# Nanobody substitutions at a mixed surface of a ParB/Sulfiredoxin domain

This site on a ParB/Sulfiredoxin domain-containing protein poses a problem of mixed chemistry. Aromatic and aliphatic side chains lie beside acidic loops and polar backbone, so a binder has to cover nonpolar surface without stripping water from polar groups that it cannot pair with. The binder here is a 126-residue nanobody.

Target sequence: MGKTYSVDALLDLTRNTPVVDFDLKRVTWMIDDDYDVKRMRAADISVPIIVTQLPTGEWVTLDGYHRVIKAAWQEKRKTIPAKIVTPQMLKTL

Starting nanobody: DVQLVESGGGLVQAGGSLRLSCAASGFTFSKSYMYWGRQAPGKGREWVSGINTDGTLTAYASSVKGRFTISRDNAKNTLYLQMNNLKPEDTALYYCVKLVLEYDPDGRLVNWYDYWGQGTQVTVSS

This is the structural model for those sequences.
């Protein structure tokens, strides 16, 4: 599944989606060891990430990769603000 | 070509244990995220457990947490799933999966795909 989503499309799709506290452990197992440290340090973790739970059950970060890394490893948080989109919502893009 | 060959499935009584193995070749195993998936009869595919490249970070579906343990041996290019306290609901074809995620510099997912093995059957009798 090699789907690309534009920033504008994701932001528009999620403009009315509630912000929830999201458990970072659902996605931290998928972080690269060689992530861009400068981008991570510059990330604003108050901005909600966008995630989806696939029909198979795993969680995927659609937007906010560096915010996940910063929140989990630098700030040692257990949760981060997130907007959850469903796979059905993604099919509209 | 990515090759993933699962083994270790079989028939086991409820409460029993099995250890699944997945032999990987055709890619740099130690740089790849891996997971186990399963598909029960008449149902869709389900993610079971994932593991990062060096094995230090893992995640589990709530239905298996505390009973299953994912691990890897990067020297042997092998992924494992230790399954304890098996239940009839665990009956499924179990798949080894290589996960590829690609993010752009702004931290957005731009490519996502996975490669699935042939699977090994686990049958848990009550």
């Amino acid at each position: 599944m090699g789907k690309t989503y534009s920033v504008d499309a994701l932001l528009d799709l999620t403009r009315n989606t509630p912000v929830v506290d999201f458990d970072l452990k659902r996605v931290t197992w998928m972080i690269d060891d060689d992530y861009d440290v400068k981008r991570m340090r510059a990330a604003d973790i108050s901005v909600p990430i966008i995630v989806t739970q696939l029909p198979t059950g795993e969680w995927v970060t659609l937007d906010g990769y560096h915010r996940v890394i910063k929140a989990a490893w630098q700030e040692k948080r257990k949760t981060i603000p997130a907007k959850i989109v469903t796979p059905q919502m993604l099919k509209t893009l | 070509d990515v090759q993933l060959v699962e083994s270790g499935g079989g028939l086991v009584q409820a409460g029993g244990s099995l250890r699944l193995s997945c032999a990987a070749s055709g890619f740099t195993f130690s740089k790849s995220y891996m997971y186990w998936g399963r598909q029960a009869p008449g149902k869709g595919r389900e993610w079971v457990s994932g593991i990062n490249t060096d094995g230090t970070l893992t995640a589990y579906a709530s239905s298996v947490k505390g009973r299953f343990t994912i691990s890897r041996d990067n020297a042997k290019n092998t992924l494992y799933l230790q399954m304890n306290n098996l239940k009839p609901e665990d009956t499924a074809l179990y798949y080894c999966v290589k996960l590829v995620l690609e993010y752009d510099p702004d931290g957005r997912l731009v490519n996502w795909y996975d490669y699935w093995g042939q699977g090994t059957q686990v049958t848990v009798s009550s």

All structures and effects on binding described here come from computational prediction, not from laboratory measurement. Numbering is sequential along each chain and follows no antibody scheme. Substitutions are always in the binder and are applied to the reference, meaning the best design so far.

## 1. p.Thr53Ser + p.Tyr103Arg

For binding to the target, p.Thr53Ser + p.Tyr103Arg is predicted to be inconsequential. In CDR2, serine gives up a marginal contact with target Asp33. In CDR3, arginine keeps the tyrosine's hydrogen bond to the target Thr61 backbone and its packing against target Tyr65, although packing against Thr61 is lost. A long hydrogen-bond donor can apparently do much of the ring's work. The starting nanobody remains the reference.

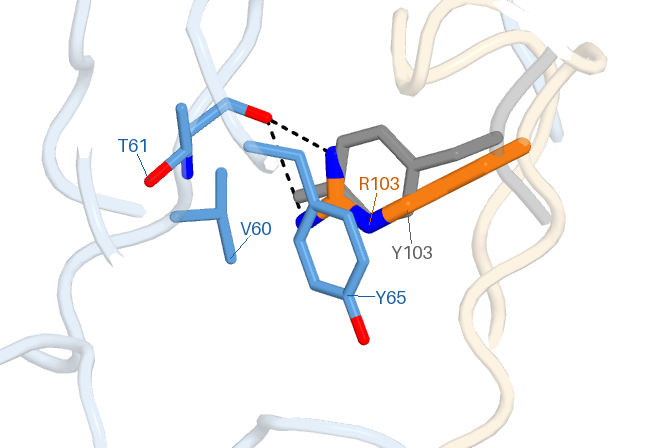
The p.Tyr103Arg site, with the old side chain in gray, the new one in orange, and target Val60, Thr61 and Tyr65 in blue. Each close-up shows one of several predicted models, with close polar atoms joined by dashes; a bond that most other predictions lack is treated as absent in the text.

## 2. p.Tyr35Ala + p.Ile51Tyr

Placed in the reference, p.Tyr35Ala + p.Ile51Tyr seems highly unfavorable to predicted binding. Tyr35 in CDR1 rests against target Trp29, whereas alanine makes no lasting contact. CDR2 position 51 only grazes Trp29 with either side chain. Binder Met-binding residue Leu99 also loses target Trp29 and Met30, which suggests a loosened hydrophobic cluster, though either substitution could contribute. Neither is kept.

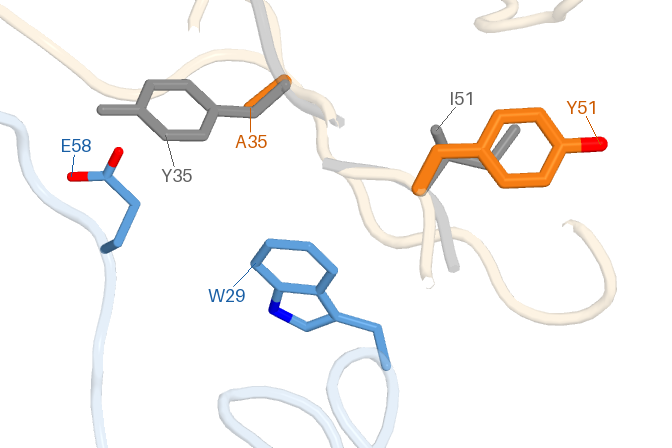
The p.Tyr35Ala + p.Ile51Tyr sites with target Trp29 and Glu58.

## 3. p.Tyr103Arg + p.Val110Leu

As a variant of the reference, p.Tyr103Arg + p.Val110Leu is a stronger predicted binder. Binder Arg103 again bonds to the target Thr61 backbone and lies against target Tyr65, while Leu110, also in CDR3, retains valine's backbone hydrogen bond to target Thr4. Binder Gly107 loses its backbone bonds to target Gly64 and Tyr65, so the contacts do not explain the gain. This design becomes the reference.

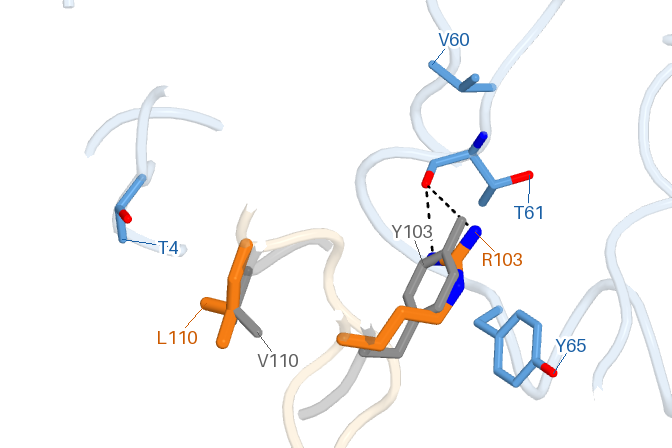
The p.Tyr103Arg + p.Val110Leu sites with target Thr4, Val60, Thr61 and Tyr65.

## 4. p.Tyr33Val + p.Leu99Met

With p.Tyr33Val + p.Leu99Met, binding is expected to increase relative to the reference. Tyr33 in CDR1 reaches along target Trp29 to Asp32, hydrogen bonding to the backbone and to Asp32 itself. Valine keeps only the packing against Trp29 and Met30, the pair that CDR3 Met99 covers just as leucine does.

Nearby, binder Asn52 gains a backbone-to-backbone bond with target Trp29, and binder Thr53 and Leu57 meet target Asp32 and Thr28, respectively. The smaller valine may let CDR2 settle closer, although its effect cannot be separated from that of methionine. Both substitutions enter the reference.

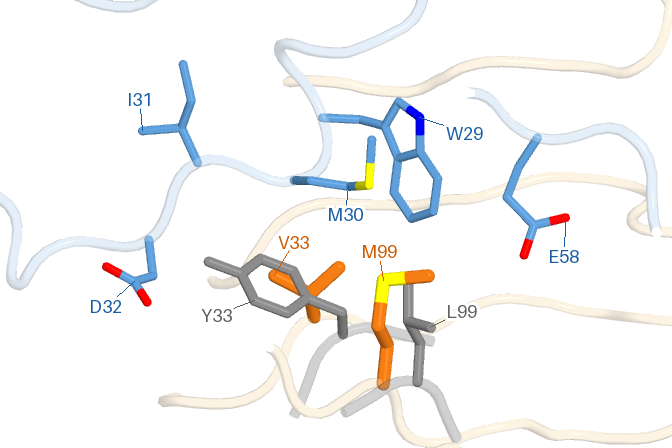
The p.Tyr33Val + p.Leu99Met sites with target Trp29, Met30, Ile31 and Asp32.

## 5. p.Pro105Val + p.Gly107Val

In the prediction, p.Pro105Val + p.Gly107Val appears detrimental to binding. CDR3 position 105 exchanges a backbone hydrogen bond to target Arg39 for packing, and Val107 loses glycine's light contacts with target Leu62, Tyr65 and His66. Binder Arg108 gains bonds to target Val7 and Asp8, but binder Leu109 releases target Leu62. Branched side chains may reshape the loop at the expense of this strand contact. The reference stands.

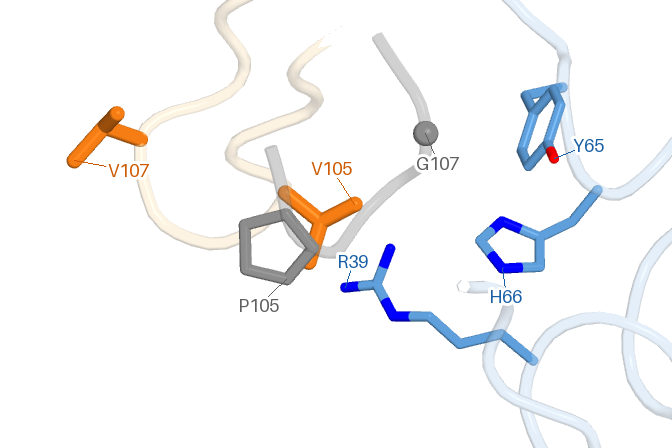
The p.Pro105Val + p.Gly107Val sites with target Arg39, Tyr65 and His66.

## 6. p.Ala59Asn + p.Gly107Thr

Relative to the reference, p.Ala59Asn + p.Gly107Thr makes the modelled interaction much weaker. Ala59 in CDR2 sits against target Trp29, whereas asparagine meets target Thr56 and Gly57 as the nanobody shifts position. Binder Thr107 only brushes target Arg39. Target Trp29 also loses its backbone bond with binder Asn52 and its packing with binder Leu57. A polar amide beside the indole and a branched residue replacing glycine are both plausible causes, and neither is retained.

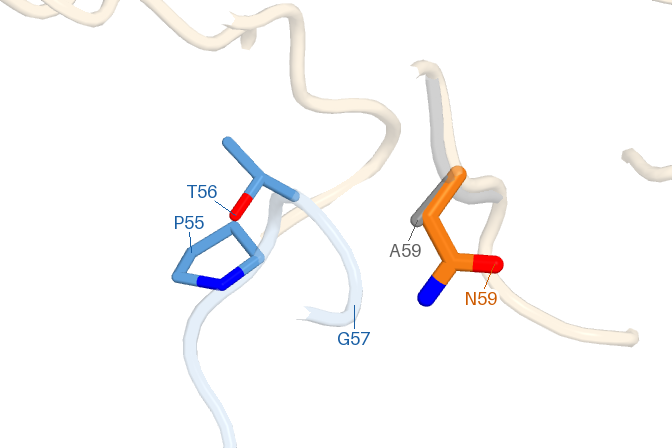
The p.Ala59Asn site with target Pro55, Thr56 and Gly57, the old binder superimposed on the new pose.

## 7. p.Leu57Val + p.Ala59Trp

For binding to the target, p.Leu57Val + p.Ala59Trp is predicted to be very harmful. In the reference, CDR2 Leu57 spans target Thr28, Trp29 and Trp73, with binder Ala59 also against Trp29. The variant cannot be placed reliably on the target, so its contacts are unknown. Valine may be too short, or tryptophan too large for a space that suits a methyl group. The reference is unchanged.

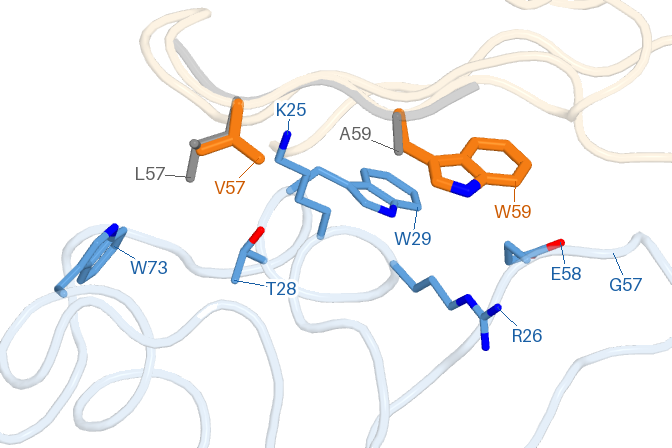
The p.Leu57Val + p.Ala59Trp variant overlaid on the earlier pose, with target Thr28, Trp29, Glu58 and Trp73.

## 8. p.Ala59Gly + p.Leu109Phe

Introduced into the reference, p.Ala59Gly + p.Leu109Phe seems unfavorable to computed binding. Without its methyl group, binder position 59 hardly reaches target Trp29. In CDR3, Phe109 preserves leucine's packing and backbone bond with target Leu62 but trades target Val60 for Tyr5. Poorer nonpolar fit at either position could account for the decline, and the pair is dropped.

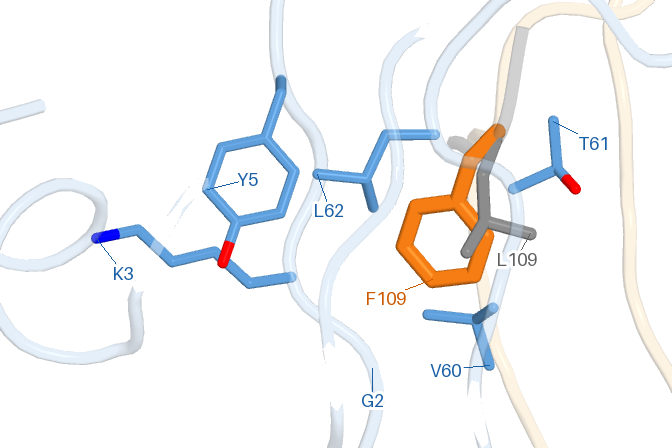
The p.Leu109Phe site with target Tyr5, Val60 and Leu62.

## 9. p.Arg108Asn + p.Leu110Glu

The p.Arg108Asn + p.Leu110Glu variant is a far weaker predicted binder than the reference. CDR3 Arg108 lies against target Val7 and forms a salt bridge with target Asp63, while binder Leu110 skims target Lys3 and Thr4. No dependable binding geometry emerges for the variant. Asparagine cannot supply the salt bridge, and glutamate adds negative charge near an already acidic surface, which may compound the loss. Neither is carried forward.

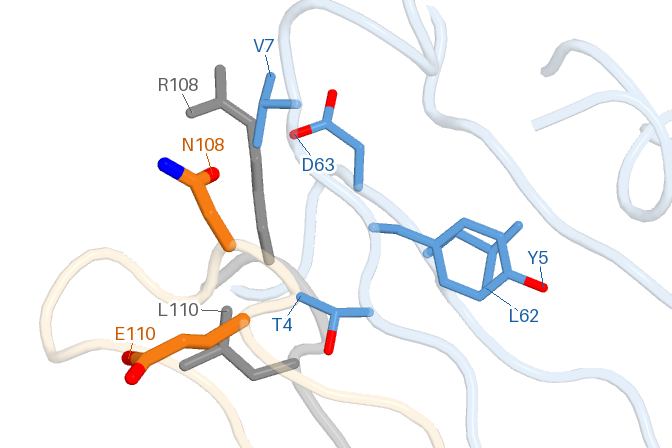
The p.Arg108Asn + p.Leu110Glu sites with target Thr4, Val7 and Asp63.

## 10. p.Arg108Lys + p.Leu109Met

With p.Arg108Lys + p.Leu109Met, binding is expected to decrease relative to the reference. Lysine still meets target Val7 but forms no salt bridge with target Asp63, so positive charge alone seems insufficient. Methionine loses leucine's packing against target Val60 and Leu62, along with the backbone bond to Leu62. Both changes are conservative, suggesting that this part of CDR3 depends on precise side-chain shape. The reference is retained.

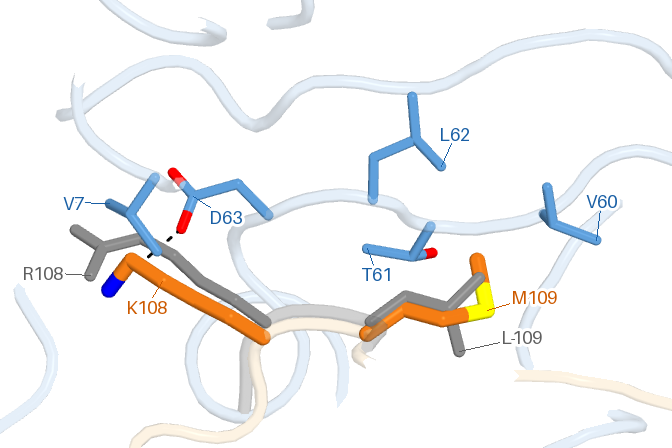
The p.Arg108Lys + p.Leu109Met sites with target Val7, Val60, Leu62 and Asp63.

## 11. p.Thr53Tyr + p.Pro105Trp

As modelled, p.Thr53Tyr + p.Pro105Trp appears inconsequential for binding. Tyrosine extends the CDR2 contact with target Asp32 to include Asp33, and tryptophan packs against target Arg39 in place of proline's backbone hydrogen bond. Both positions accommodate large rings, but covering charged residues that water already solvates well probably yields little. The reference stays the same.

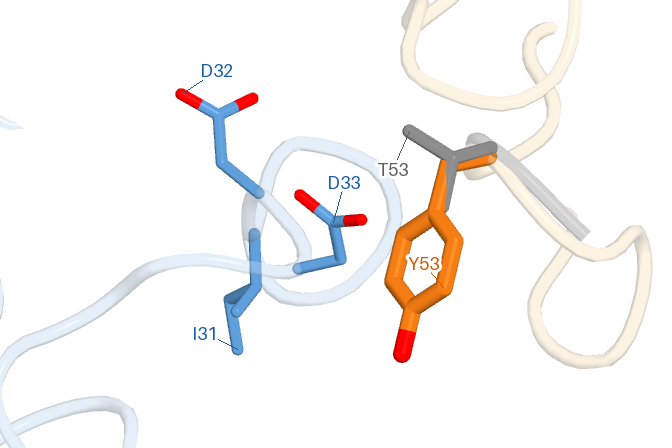
The p.Thr53Tyr site with target Ile31, Asp32 and Asp33.

## 12. p.Thr58Ile + p.Asn111Thr

Relative to the reference, p.Thr58Ile + p.Asn111Thr makes the predicted interaction neither stronger nor weaker. CDR2 position 58 stays at the fringe of target Trp29, and the faint contacts of CDR3 position 111 move from target Gly2, Lys3 and Thr4 to Met1, Gly2 and Lys3. The result fits a peripheral role for both side chains. Neither substitution is adopted.

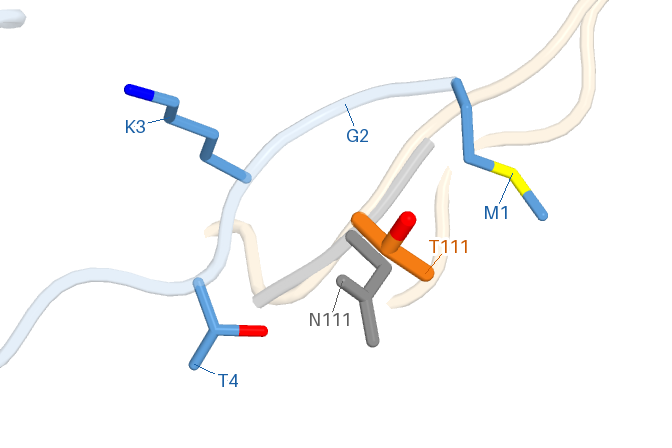
The p.Asn111Thr site with target Met1, Gly2, Lys3 and Thr4.

## 13. p.Val33Tyr + p.Leu110Val

For binding to the target, p.Val33Tyr + p.Leu110Val is computed to be harmful. The restored Tyr33 recovers its hydrogen bonds along target Met30 to Asp32, but binder Tyr35 and Asn52 lose their hold on target Trp29, and binder Asp54 approaches the like-charged target Asp33. Binder position 110 remains marginal to target Lys3 and Thr4. The tyrosine's bonds may not repay the disturbance around Trp29, though valine could also contribute. The reference is kept.

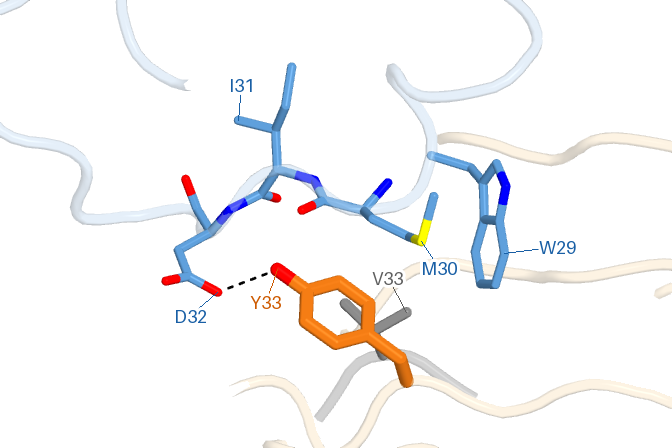
The p.Val33Tyr site with target Trp29, Met30, Ile31 and Asp32.

## 14. p.Val33Tyr + p.Arg103Tyr

Placed in the reference, p.Val33Tyr + p.Arg103Tyr seems strongly unfavorable to predicted binding. Binder Tyr33 again bonds to target Asp32, while binder Asn52 leaves target Trp29 and binder Asp54 nears target Asp33. This recurrence points to a cost of bulk at position 33. Binder Tyr103 keeps arginine's contacts and adds packing against target Thr61, so the greater size of this loss has no clear structural explanation. Neither reversion is kept.

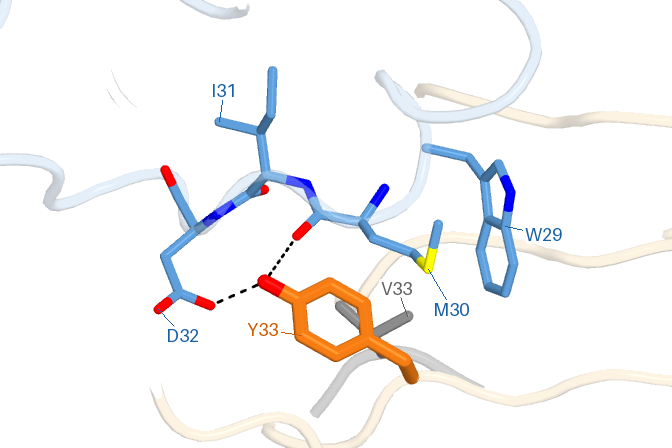
The p.Val33Tyr site in this design, beside target Trp29, Met30, Ile31 and Asp32.

## 15. p.Gly50Asn + p.Thr58Ser

As a variant of the reference, p.Gly50Asn + p.Thr58Ser is predicted to be a much weaker binder. Gly50 in CDR2 scarcely meets target Trp29, whereas asparagine presses against it, and Ser58 loses threonine's slight contact there. Binder Tyr35 and framework Trp47 no longer pack against Trp29, and its backbone bond with binder Asn52 disappears. The added side chain probably intrudes on space that the indole needs. The reference holds.

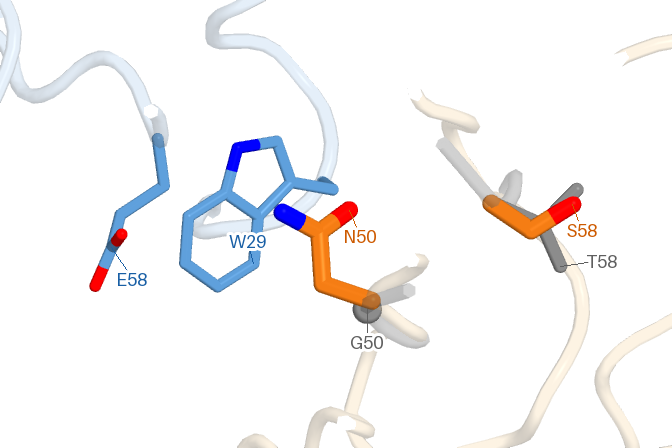
The p.Gly50Asn + p.Thr58Ser sites with target Trp29 and Glu58.

## 16. p.Pro105Lys + p.Gly107Ala

With p.Pro105Lys + p.Gly107Ala, binding is expected to stay level with the reference. Lysine loses proline's backbone bond to target Arg39, while alanine turns a glancing contact with target Tyr65 into packing. Binder Leu109 and Asn111 gain hydrogen bonds near the target's N-terminus, as binder Leu57 and Asp106 lose contacts with target Trp29 and His66, respectively. These changes seem to cancel, and the reference is unchanged.

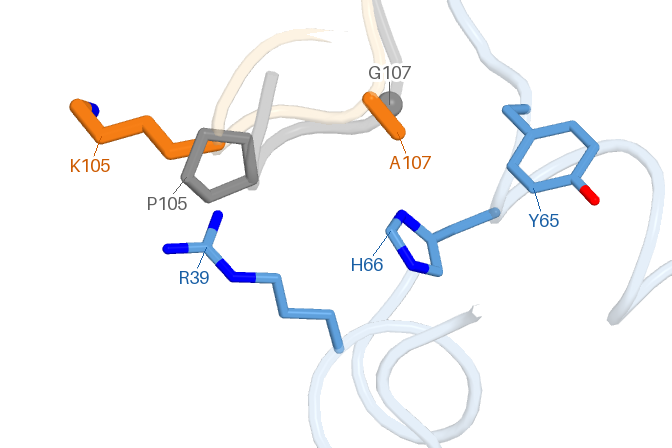
The p.Pro105Lys + p.Gly107Ala sites with target Arg39, Tyr65 and His66.

## What the predictions favor

The best design overall is design 4, which carries p.Tyr33Val + p.Leu99Met + p.Tyr103Arg + p.Val110Leu. It is predicted to bind better than the starting nanobody, with moderate confidence in the modelled interface.

Final nanobody: DVQLVESGGGLVQAGGSLRLSCAASGFTFSKSVMYWGRQAPGKGREWVSGINTDGTLTAYASSVKGRFTISRDNAKNTLYLQMNNLKPEDTALYYCVKMVLERDPDGRLLNWYDYWGQGTQVTVSS

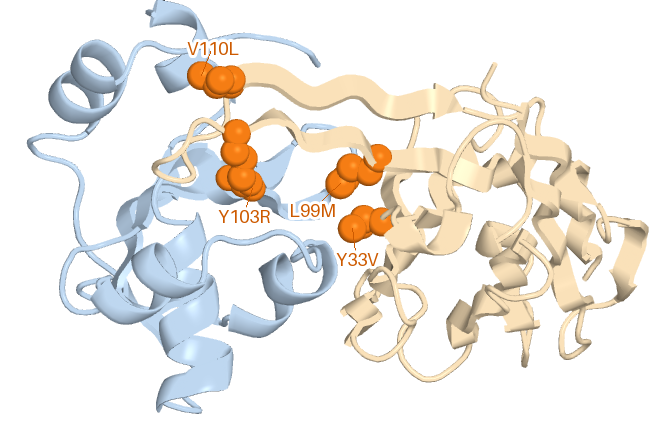
The whole final complex, with the target in pale blue, the binder in pale orange and the side chains that differ from the start as orange spheres.

Because substitutions come in pairs, preferences at single positions are inferences. The predictions chiefly favor a close enclosure of target Trp29 and Met30. The binder builds it from aromatic Tyr35 and Trp47, nonpolar Val33, Leu57, Met99 and Leu101, and the backbone bond of Asn52. Small residues complete the fit, with glycine favored at position 50 and alanine at 59.

CDR3 supplies another anchor. Here the predictions favor leucine at 109 against target Val60 and Leu62, arginine at 108 for the salt bridge with target Asp63, and a long donor such as arginine at 103 for the target Thr61 backbone. Binder Asp106 pairs with target Arg39, and binder Trp112 covers target Met1 and Leu54, although neither is varied. Binder positions 53, 58, 105 and 111 accept some changes without predicted gain.

The changes to avoid are those that crowd or strip the enclosure of target Trp29, put a branched residue at binder position 107, alter the shapes of binder Arg108 and Leu109, or make that stretch more acidic. Extra hydrogen bonds are not favored when they come at the expense of the fit around target Trp29.